The binder covers a patch of strands and flanking loops on a Rieske domain-containing protein from Myxococcia, a surface that mixes leucines, prolines and aromatic rings with polar and charged side chains. It is a 94-residue minibinder that meets this patch mainly through helices 1 and 3. Every structure and binding outcome here comes from computation, and none has been measured.

The target sequence is: MAGLLLGALVLGGCEDIYPEVVVVNRTGEKILLRNASFSGCLWQQVLAFGESSSPGRCLPGEDRVHFQKLDVGSYCQQQAEDGTIDGVCACSQGQCLPADSDPDLVNERPLWFNYQTVTSYRVGYGEFHLVEITCEDWEQDFSVPGPYGH

The starting binder is: QEEERLLEPAEEILEQYLDEAEEIENEHFKKRLQKLIKRFRKIVKKNPKNAERLLKQFAQQFNNFMWILSDSDDPDDIEFYLDQFEDFVDRLEQ

The two are predicted to dock like this:
């Protein structure tokens, strides 16, 4: 009895563990995400289409994923060096994209805009969740400071 | 001890927040944020049964501040949000 109880206590420690969450950028091939946050987790990573965040230990409960979004073309123009930052840009000889990016986005507005998923996700103790941020499942996020996307 | 078990998951997340704060380049904002996290840790230790609820409220403030820090070039803007975050922690201290 005692040996089984001790073994069970060791294994039972997983049920007291906050949920582990990974977020995935499934928004679109030309869309970058960064600063995803969810239920106490914050991922300051830039996620290209199809990329997963590192695992985060989040609080149990229900939340939406909050994130920032950027068009790849504008980002790659500013990454004209050797392409060391990501693989979504095609860089050669110090240039990653033509210099004719949308000047209204670069000159008048911040490049990254704030959004949240329309879908809420519930996570609990001892669970693992992979959360996909999909193409049509986002809206403006007024719960955080601007700027806000259109 | 039962109180220690209630606090262990919260302590893990607070250590994660301290690690994230350590990466902040501006020493003034880094040190103020680390001080707030440590003050909040003391509040949680005094209230183990409320740790999860308190941490949810703190996490919202922490994530909002980190967003401002990443997006703003105006140090007065950053200072204003950090002041609001500190007011939140002050209210929790009684």
């Amino acid at each position: 009895m005692a040996g089984l109880l001790l073994g069970a206590l060791v294994l039972g420690g997983c049920e007291d563990i906050y949920p582990e969450v990974v977020v995935v950028n499934r928004t679109g091939e030309k869309i970058l995400l960064r600063n995803a946050s969810f239920s106490g987790c914050l991922w300051q990573q830039v996620l290209a289409f199809g990329e997963s965040s590192s695992p985060g230990r989040c609080l149990p409960g229900e939340d939406r994923v909050h994130f920032q979004k950027l068009d790849v073309g504008s980002y790659c123009q500013q990454q004209a060096e050797d392409g060391t930052i990501d693989g979504v840009c095609a860089c050669s000889q110090g240039q990653c994209l033509p210099a004719d990016s949308d000047p209204d986005l670069v000159n008048e507005r911040p490049l990254w805009f704030n959004y949240q998923t329309v879908t809420s996700y519930r996570v609990g103790y001892g669970e693992f969740h992979l959360v996909e941020i999909t193409c049509e499942d986002w809206e403006q996020d007024f719960s955080v400071p601007g700027p806000y996307g259109h | 001890q039962e109180e220690e078990r209630l606090l262990e998951p919260a302590e893990e997340i607070l250590e994660q927040y301290l690690d994230e704060a350590e990466e902040i380049e501006n020493e003034h904002f880094k040190k103020r944020l680390q001080k707030l996290i440590k003050r909040f840790r003391k509040i949680v230790k005094k209230n183990p049964k409320n740790a999860e609820r308190l941490l949810k409220q703190f996490a919202q403030q922490f994530n909002n501040f980190m967003w401002i820090l990443s997006d703003s070039d105006d140090p007065d803007d950053i200072e204003f949000y950090l002041d609001q975050f500190e007011d939140f922690v002050d209210r929790l201290e009684q």

Each design is compared with the reference, the best binder so far. Swaps always refer to the binder.

## Tyrosine at 64

The binder's Asn64, on helix 3, only grazes the target's Ser143 and Val144. What does N64Y do? It is predicted to be severely damaging, and no reliable bound arrangement emerges. The ring may be too large for the space beside this target loop, though there are no dependable contacts to confirm that.

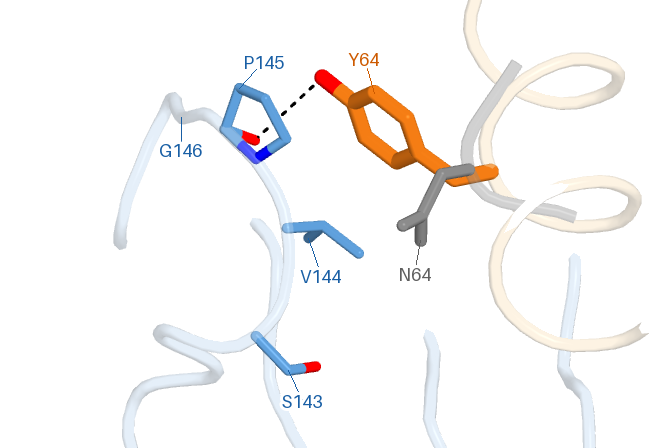
N64Y beside the target's Ser143, Val144, Pro145 and Gly146, with the old side chain gray, the new one orange and target residues blue. These views use one predicted model apiece and draw its polar contacts as dashes; some don't hold up in repeat predictions, and the text doesn't count them.

## Phenylalanine at 55

Leu55 on helix 3 rests against the target's Leu59. Does the larger side chain of L55F help? The swap is predicted to be damaging. Phe55 still meets Leu59, but the binder shifts, gaining some hydrogen bonds while losing those to the backbone of the target's Pro60 and Cys41. The extra bulk probably changes how the helix sits.

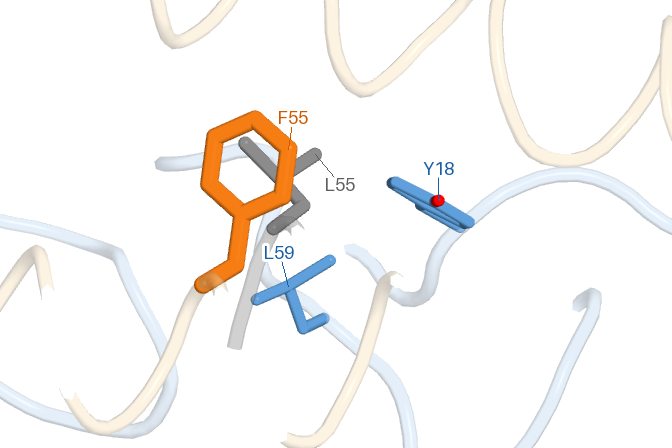
L55F with the target's Tyr18 and Leu59.

## Threonine at 17

On helix 1, Tyr17 hydrogen bonds to the backbone of the target's Gly40. How does Y17T fare? The prediction is that it is damaging. Thr17 merely brushes the target's Leu42, and as the binder moves, its Trp67 loses a hydrogen bond to the target's Asn35. Threonine has a hydroxyl too, but apparently lacks the reach.

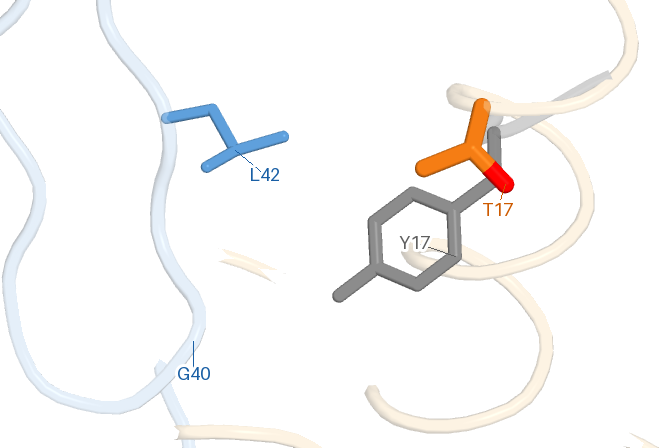
Y17T near the target's Gly40 and Leu42.

## Histidine at 71

Asp71 on helix 3 forms a salt bridge with the target's Arg34 and a hydrogen bond with its Gln68. Can D71H serve as well? It is predicted to be damaging, and the binder can no longer be placed with confidence. Histidine has no negative charge to offer the arginine, which is a plausible cause.

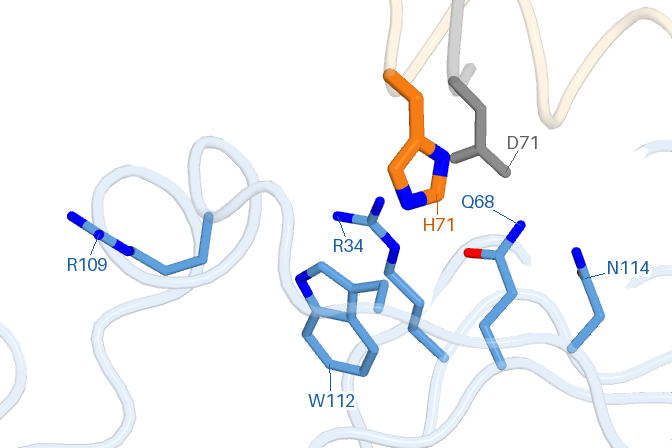
D71H among the target's Arg34, Gln68, Arg109, Trp112 and Asn114.

## Asparagine at 20

Glu20 on helix 1 makes only glancing contact with the target's Leu42. What comes of E20N? This swap is predicted to be strongly advantageous, and the design becomes the reference. Asn20 settles against the target's Gln44, while the binder's Gln16 and Ala59 gain contact with the target's Arg57 and Gly40. A short, neutral amide likely fits beside leucine and glutamine better than a longer, charged side chain.

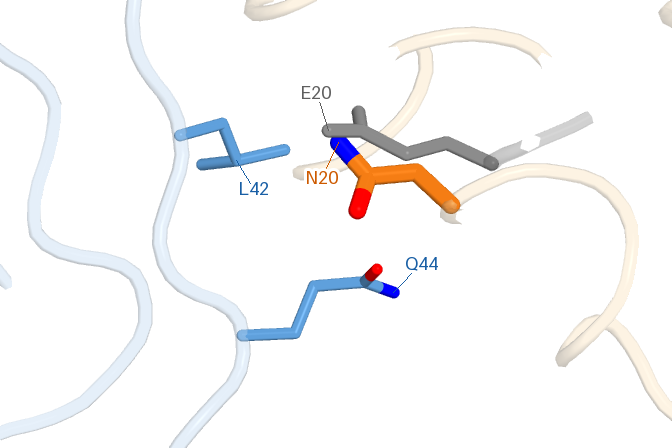
E20N with the target's Leu42 and Gln44.

## Positions 16, 52, 66 and 71

The binder's Gln16 lies along the target's Gly56 and Arg57, bonding to the latter's backbone. Glu52 touches Pro60 and bonds to Tyr125, Met66 leans on Leu42, and Asp71 holds Arg34 and Gln68. What happens with Q16E, E52S, M66R and D71N together?

The combination is predicted to be heavily damaging. Glu16 has no lasting contact, Ser52 and Asn71 only skim the target, and Arg66 bonds to the backbone of the target's Asn35 as the binder shifts. The loss of several polar links, including the Arg34 salt bridge, may be responsible, but no single swap can be blamed.

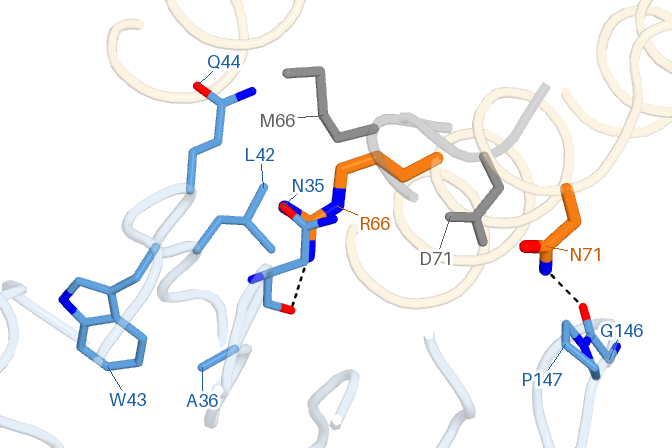
D71N and M66R, with target residues including Asn35, Leu42, Trp43 and Gln44.

## Arginine at 63

Asn63 on helix 3 touches the target's Ser37 and hydrogen bonds to the backbone of Cys41. Is there room for N63R? The swap is predicted to be advantageous and joins E20N in the reference. Arg63 gives up the Cys41 bond but stays against Ser37 and reaches the target's His66, lying against it and hydrogen bonding to it. A long side chain with a polar tip seems suited to spanning these strand residues.

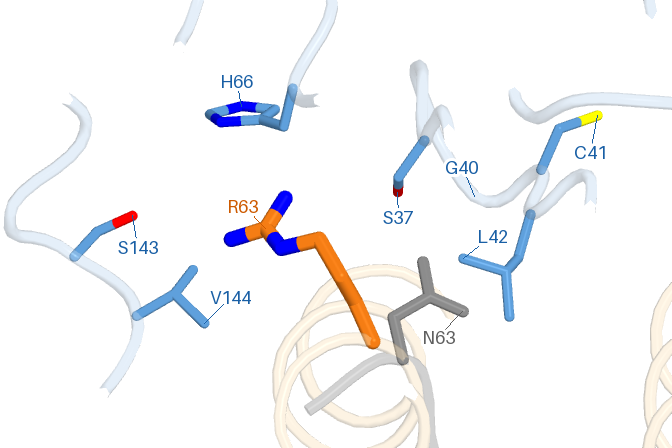
N63R with target residues including Ser37, Cys41 and His66.

## Arginine at 56

In the reference, Lys56 on helix 3 lies against the target's Leu59. Does K56R change anything? It is predicted to be tolerated, with no clear gain, so the reference stands. Arg56 keeps the Leu59 contact and hydrogen bonds to the backbone of the target's Pro60. Either long, positive side chain appears adequate here.

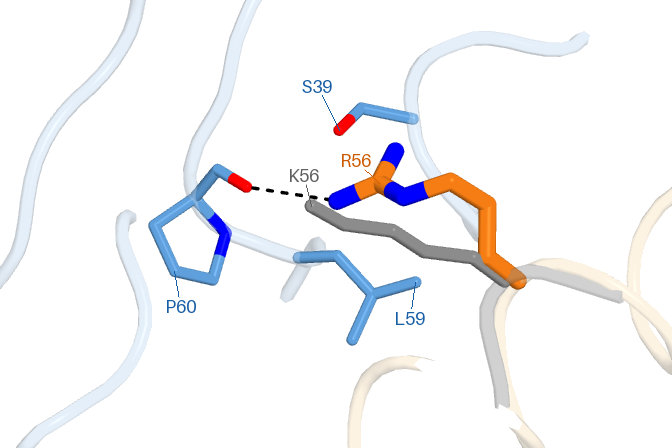
K56R beside the target's Ser39, Leu59 and Pro60.

## Leucine at 67

Trp67 on helix 3 spreads over the target's Asn35, His66, Phe67, Gln68, Asn114 and Val144, and hydrogen bonds to the Asn35 backbone. What is the effect of W67L? It is predicted to be tolerated, though not an improvement, so tryptophan stays. Leu67 retains only Asn35, Gln68 and Val144, without the hydrogen bond. Covering that part of the site with a hydrophobic group may be enough.

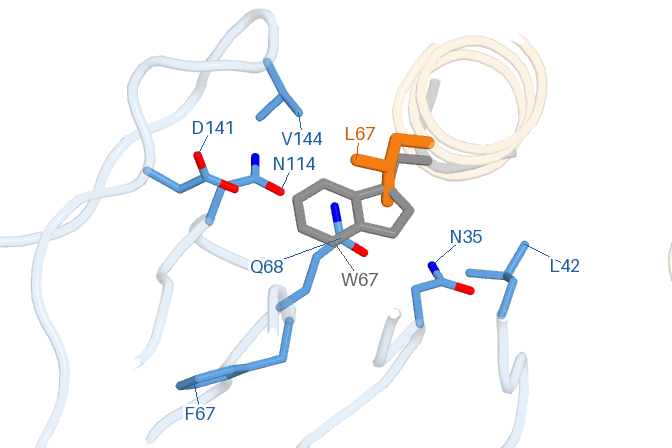
W67L with target residues including Asn35, Gln68 and Val144.

## Glutamine at 5

Early in helix 1, Arg5 makes a salt bridge with the target's Asp16. How does the binder respond to R5Q? The swap is predicted to be tolerated, and the reference is unchanged. Gln5 makes no persistent contact with the target. The bridge probably contributes little, as is common for charge pairs exposed to water.

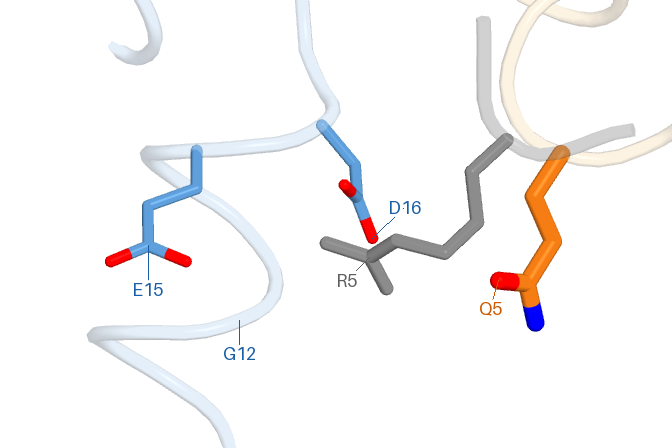
R5Q near the target's Gly12, Glu15 and Asp16.

## Alanine at 9

Pro9 on helix 1 sits against the target's Asp16 and Tyr18. What follows from P9A? The predicted effect is neutral: alanine is tolerated but not carried forward. Ala9 loses Asp16 and still meets Tyr18, suggesting that a small nonpolar side chain is sufficient against this ring.

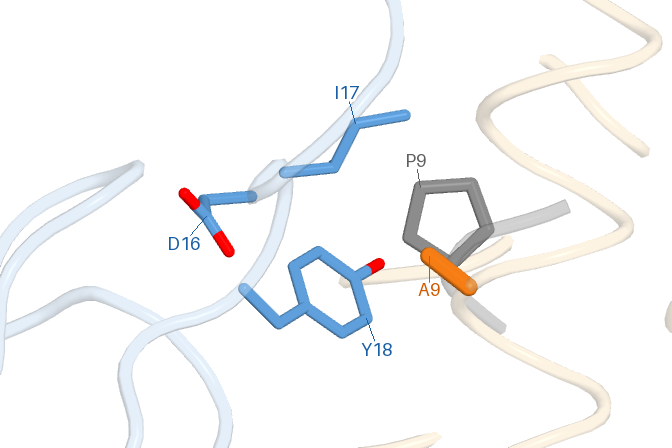
P9A with the target's Asp16, Ile17 and Tyr18.

## Tyrosine at 9

The reference still has Pro9 against the target's Asp16 and Tyr18. What about P9Y? This swap is predicted to be damaging. Tyr9 touches both, reaches the target's Ile17 and bonds to the Asp16 backbone. Elsewhere, however, the binder's Ile13 loses contact with the target's Cys58, and Asn20 loses a backbone bond to Gln44. The large ring may disturb the fit along helix 1.

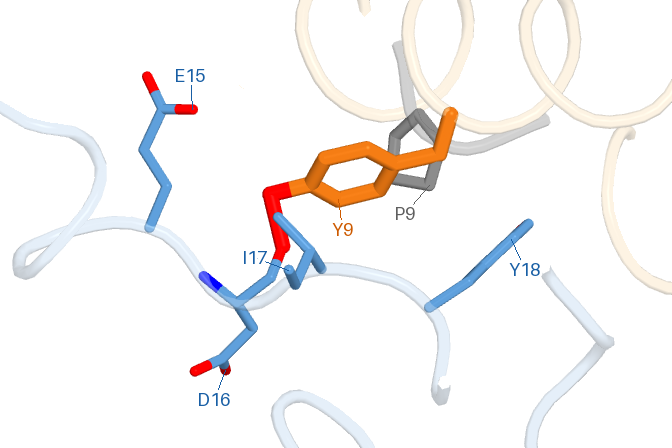
P9Y with the target's Glu15, Asp16, Ile17 and Tyr18.

## Positions 5, 63, 67 and 81

The binder's Arg5 pairs with the target's Asp16, Arg63 spans Ser37 and His66, Trp67 covers the patch around Asn35, and Tyr81 on helix 4 rests on Pro145. Where do R5E, R63H, W67N and Y81Q lead?

Together they are predicted to be damaging. Glu5 and Gln81 lose steady contact, His63 touches Ser37 and Leu42 but misses His66, and Asn67 keeps only Asn35 and Gln68. The thinner coverage is a likely cause, although the individual effects cannot be separated.

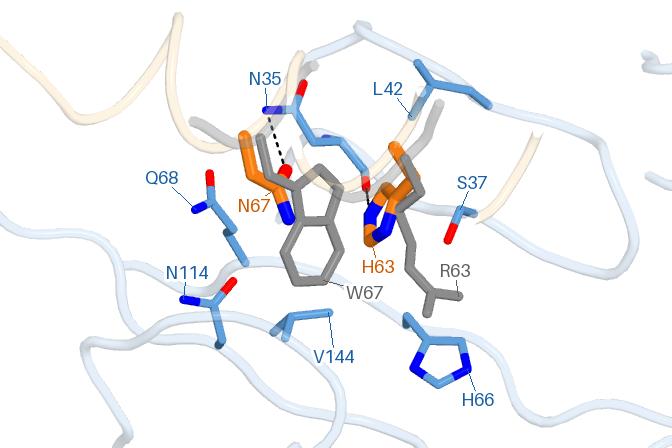
W67N and R63H, with target residues including Asn35, Ser37, His66 and Gln68.

## Alanine at 63

Arg63 lies across the target's Ser37 and His66, hydrogen bonding to the latter. What does R63A do on its own? It is predicted to be damaging. Ala63 scarcely reaches Ser37, and the binder's Asn20 and Met66 lose interactions with the target's Gln44. Like the asparagine and histidine seen here, alanine fails to engage His66, which supports the idea that reach matters.

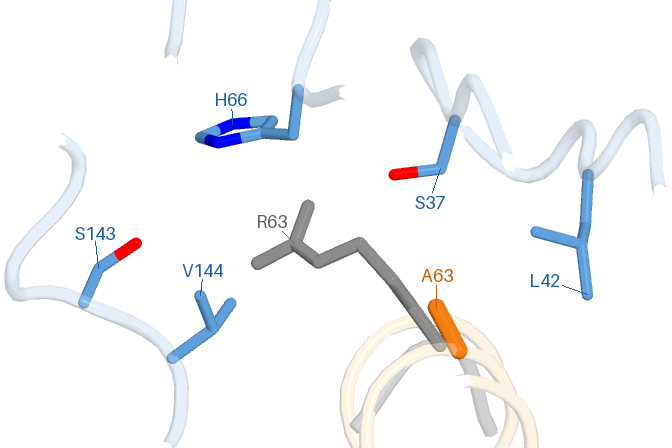
R63A with target residues including Ser37, Leu42 and His66.

## Phenylalanine at 52

Glu52 on helix 3 contacts the target's Pro60 and hydrogen bonds to Tyr125. Does an aromatic ring, E52F, suit these neighbors? The change is predicted to be damaging. Phe52 keeps Pro60 but cannot make the hydrogen bond, and helix 1 loses interactions with the target's Arg57 and Cys58. The missing acceptor, the added bulk or both could be at fault.

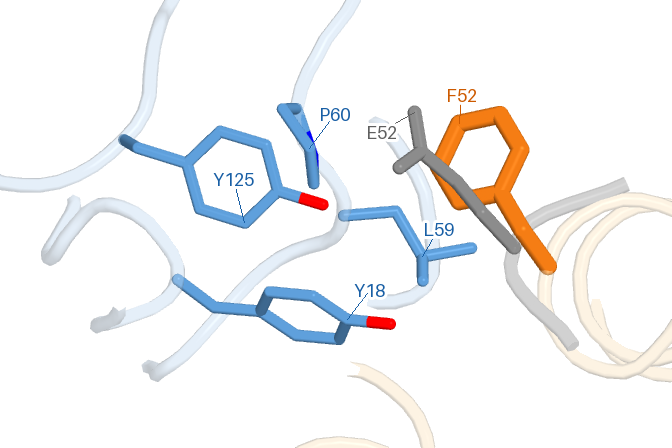
E52F with the target's Tyr18, Leu59, Pro60 and Tyr125.

## Positions 23, 59, 64 and 68

Glu23 on helix 1 lightly contacts the target's Gln44. On helix 3, Ala59 grazes the target's Gly40, Asn64 meets Val144 and Ile68 rests on Pro145. How do E23N, A59S, N64V and I68K fare together?

The set is predicted to be advantageous, and all of it enters the reference. Asn23 hydrogen bonds to Gln44, Ser59 sits against Gly40, and Val64 only skims the loop from Ser143 to Pro145. Lys68 lies along Val144 and bonds to the backbone of Pro145 and Gly146, as a flexible side chain ending in an amine is well equipped to do. The new hydrogen bonds may explain the gain, but no swap can be credited alone.

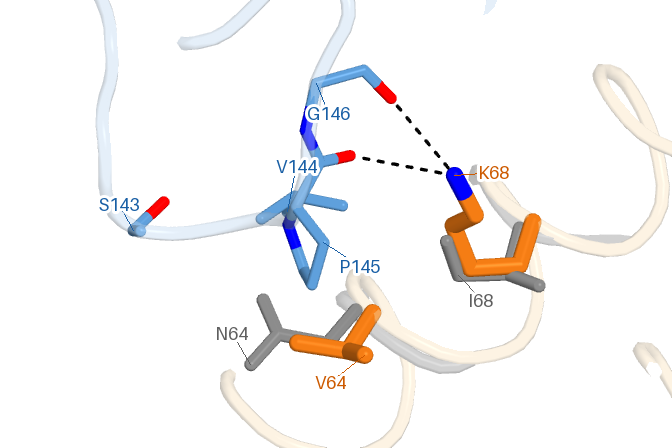
I68K and N64V beside the target's Ser143, Val144, Pro145 and Gly146.

## What this target wants

The best design carries E20N, E23N, A59S, N63R, N64V and I68K. It is predicted to be far better than the start, with a confidently modelled interface.

Its sequence is: QEEERLLEPAEEILEQYLDNAENIENEHFKKRLQKLIKRFRKIVKKNPKNAERLLKQFSQQFRVFMWKLSDSDDPDDIEFYLDQFEDFVDRLEQ

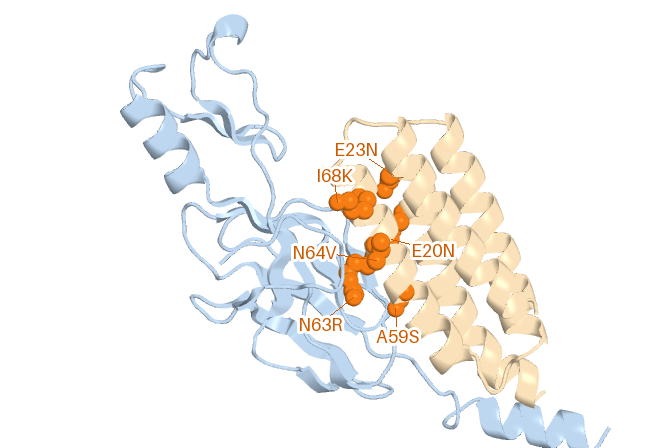
The final complex, with the target pale blue, the binder pale orange and side chains that differ from the start as orange spheres.

On helix 1, the predictions favor a short, neutral amide at 20 beside the target's Gln44, and a tyrosine at 17 that can reach the Gly40 backbone. Position 9 does best with something compact, while the salt bridge at 5 appears optional.

On helix 3, they favor arginine at 63 to span the target's Ser37 and His66, aspartate at 71 facing Arg34, glutamate at 52 for Tyr125 and leucine at 55 against Leu59. Position 67 accepts tryptophan or leucine, and 56 accepts lysine or arginine. Asn23, Ser59, Val64 and Lys68 are supported only as a group.

The predictions argue against shortening the side chains at 17 and 63, giving up the acid at 71, or placing large aromatic rings at 9, 52, 55 and especially 64. Extra contact at one position can come at the cost of the fit elsewhere.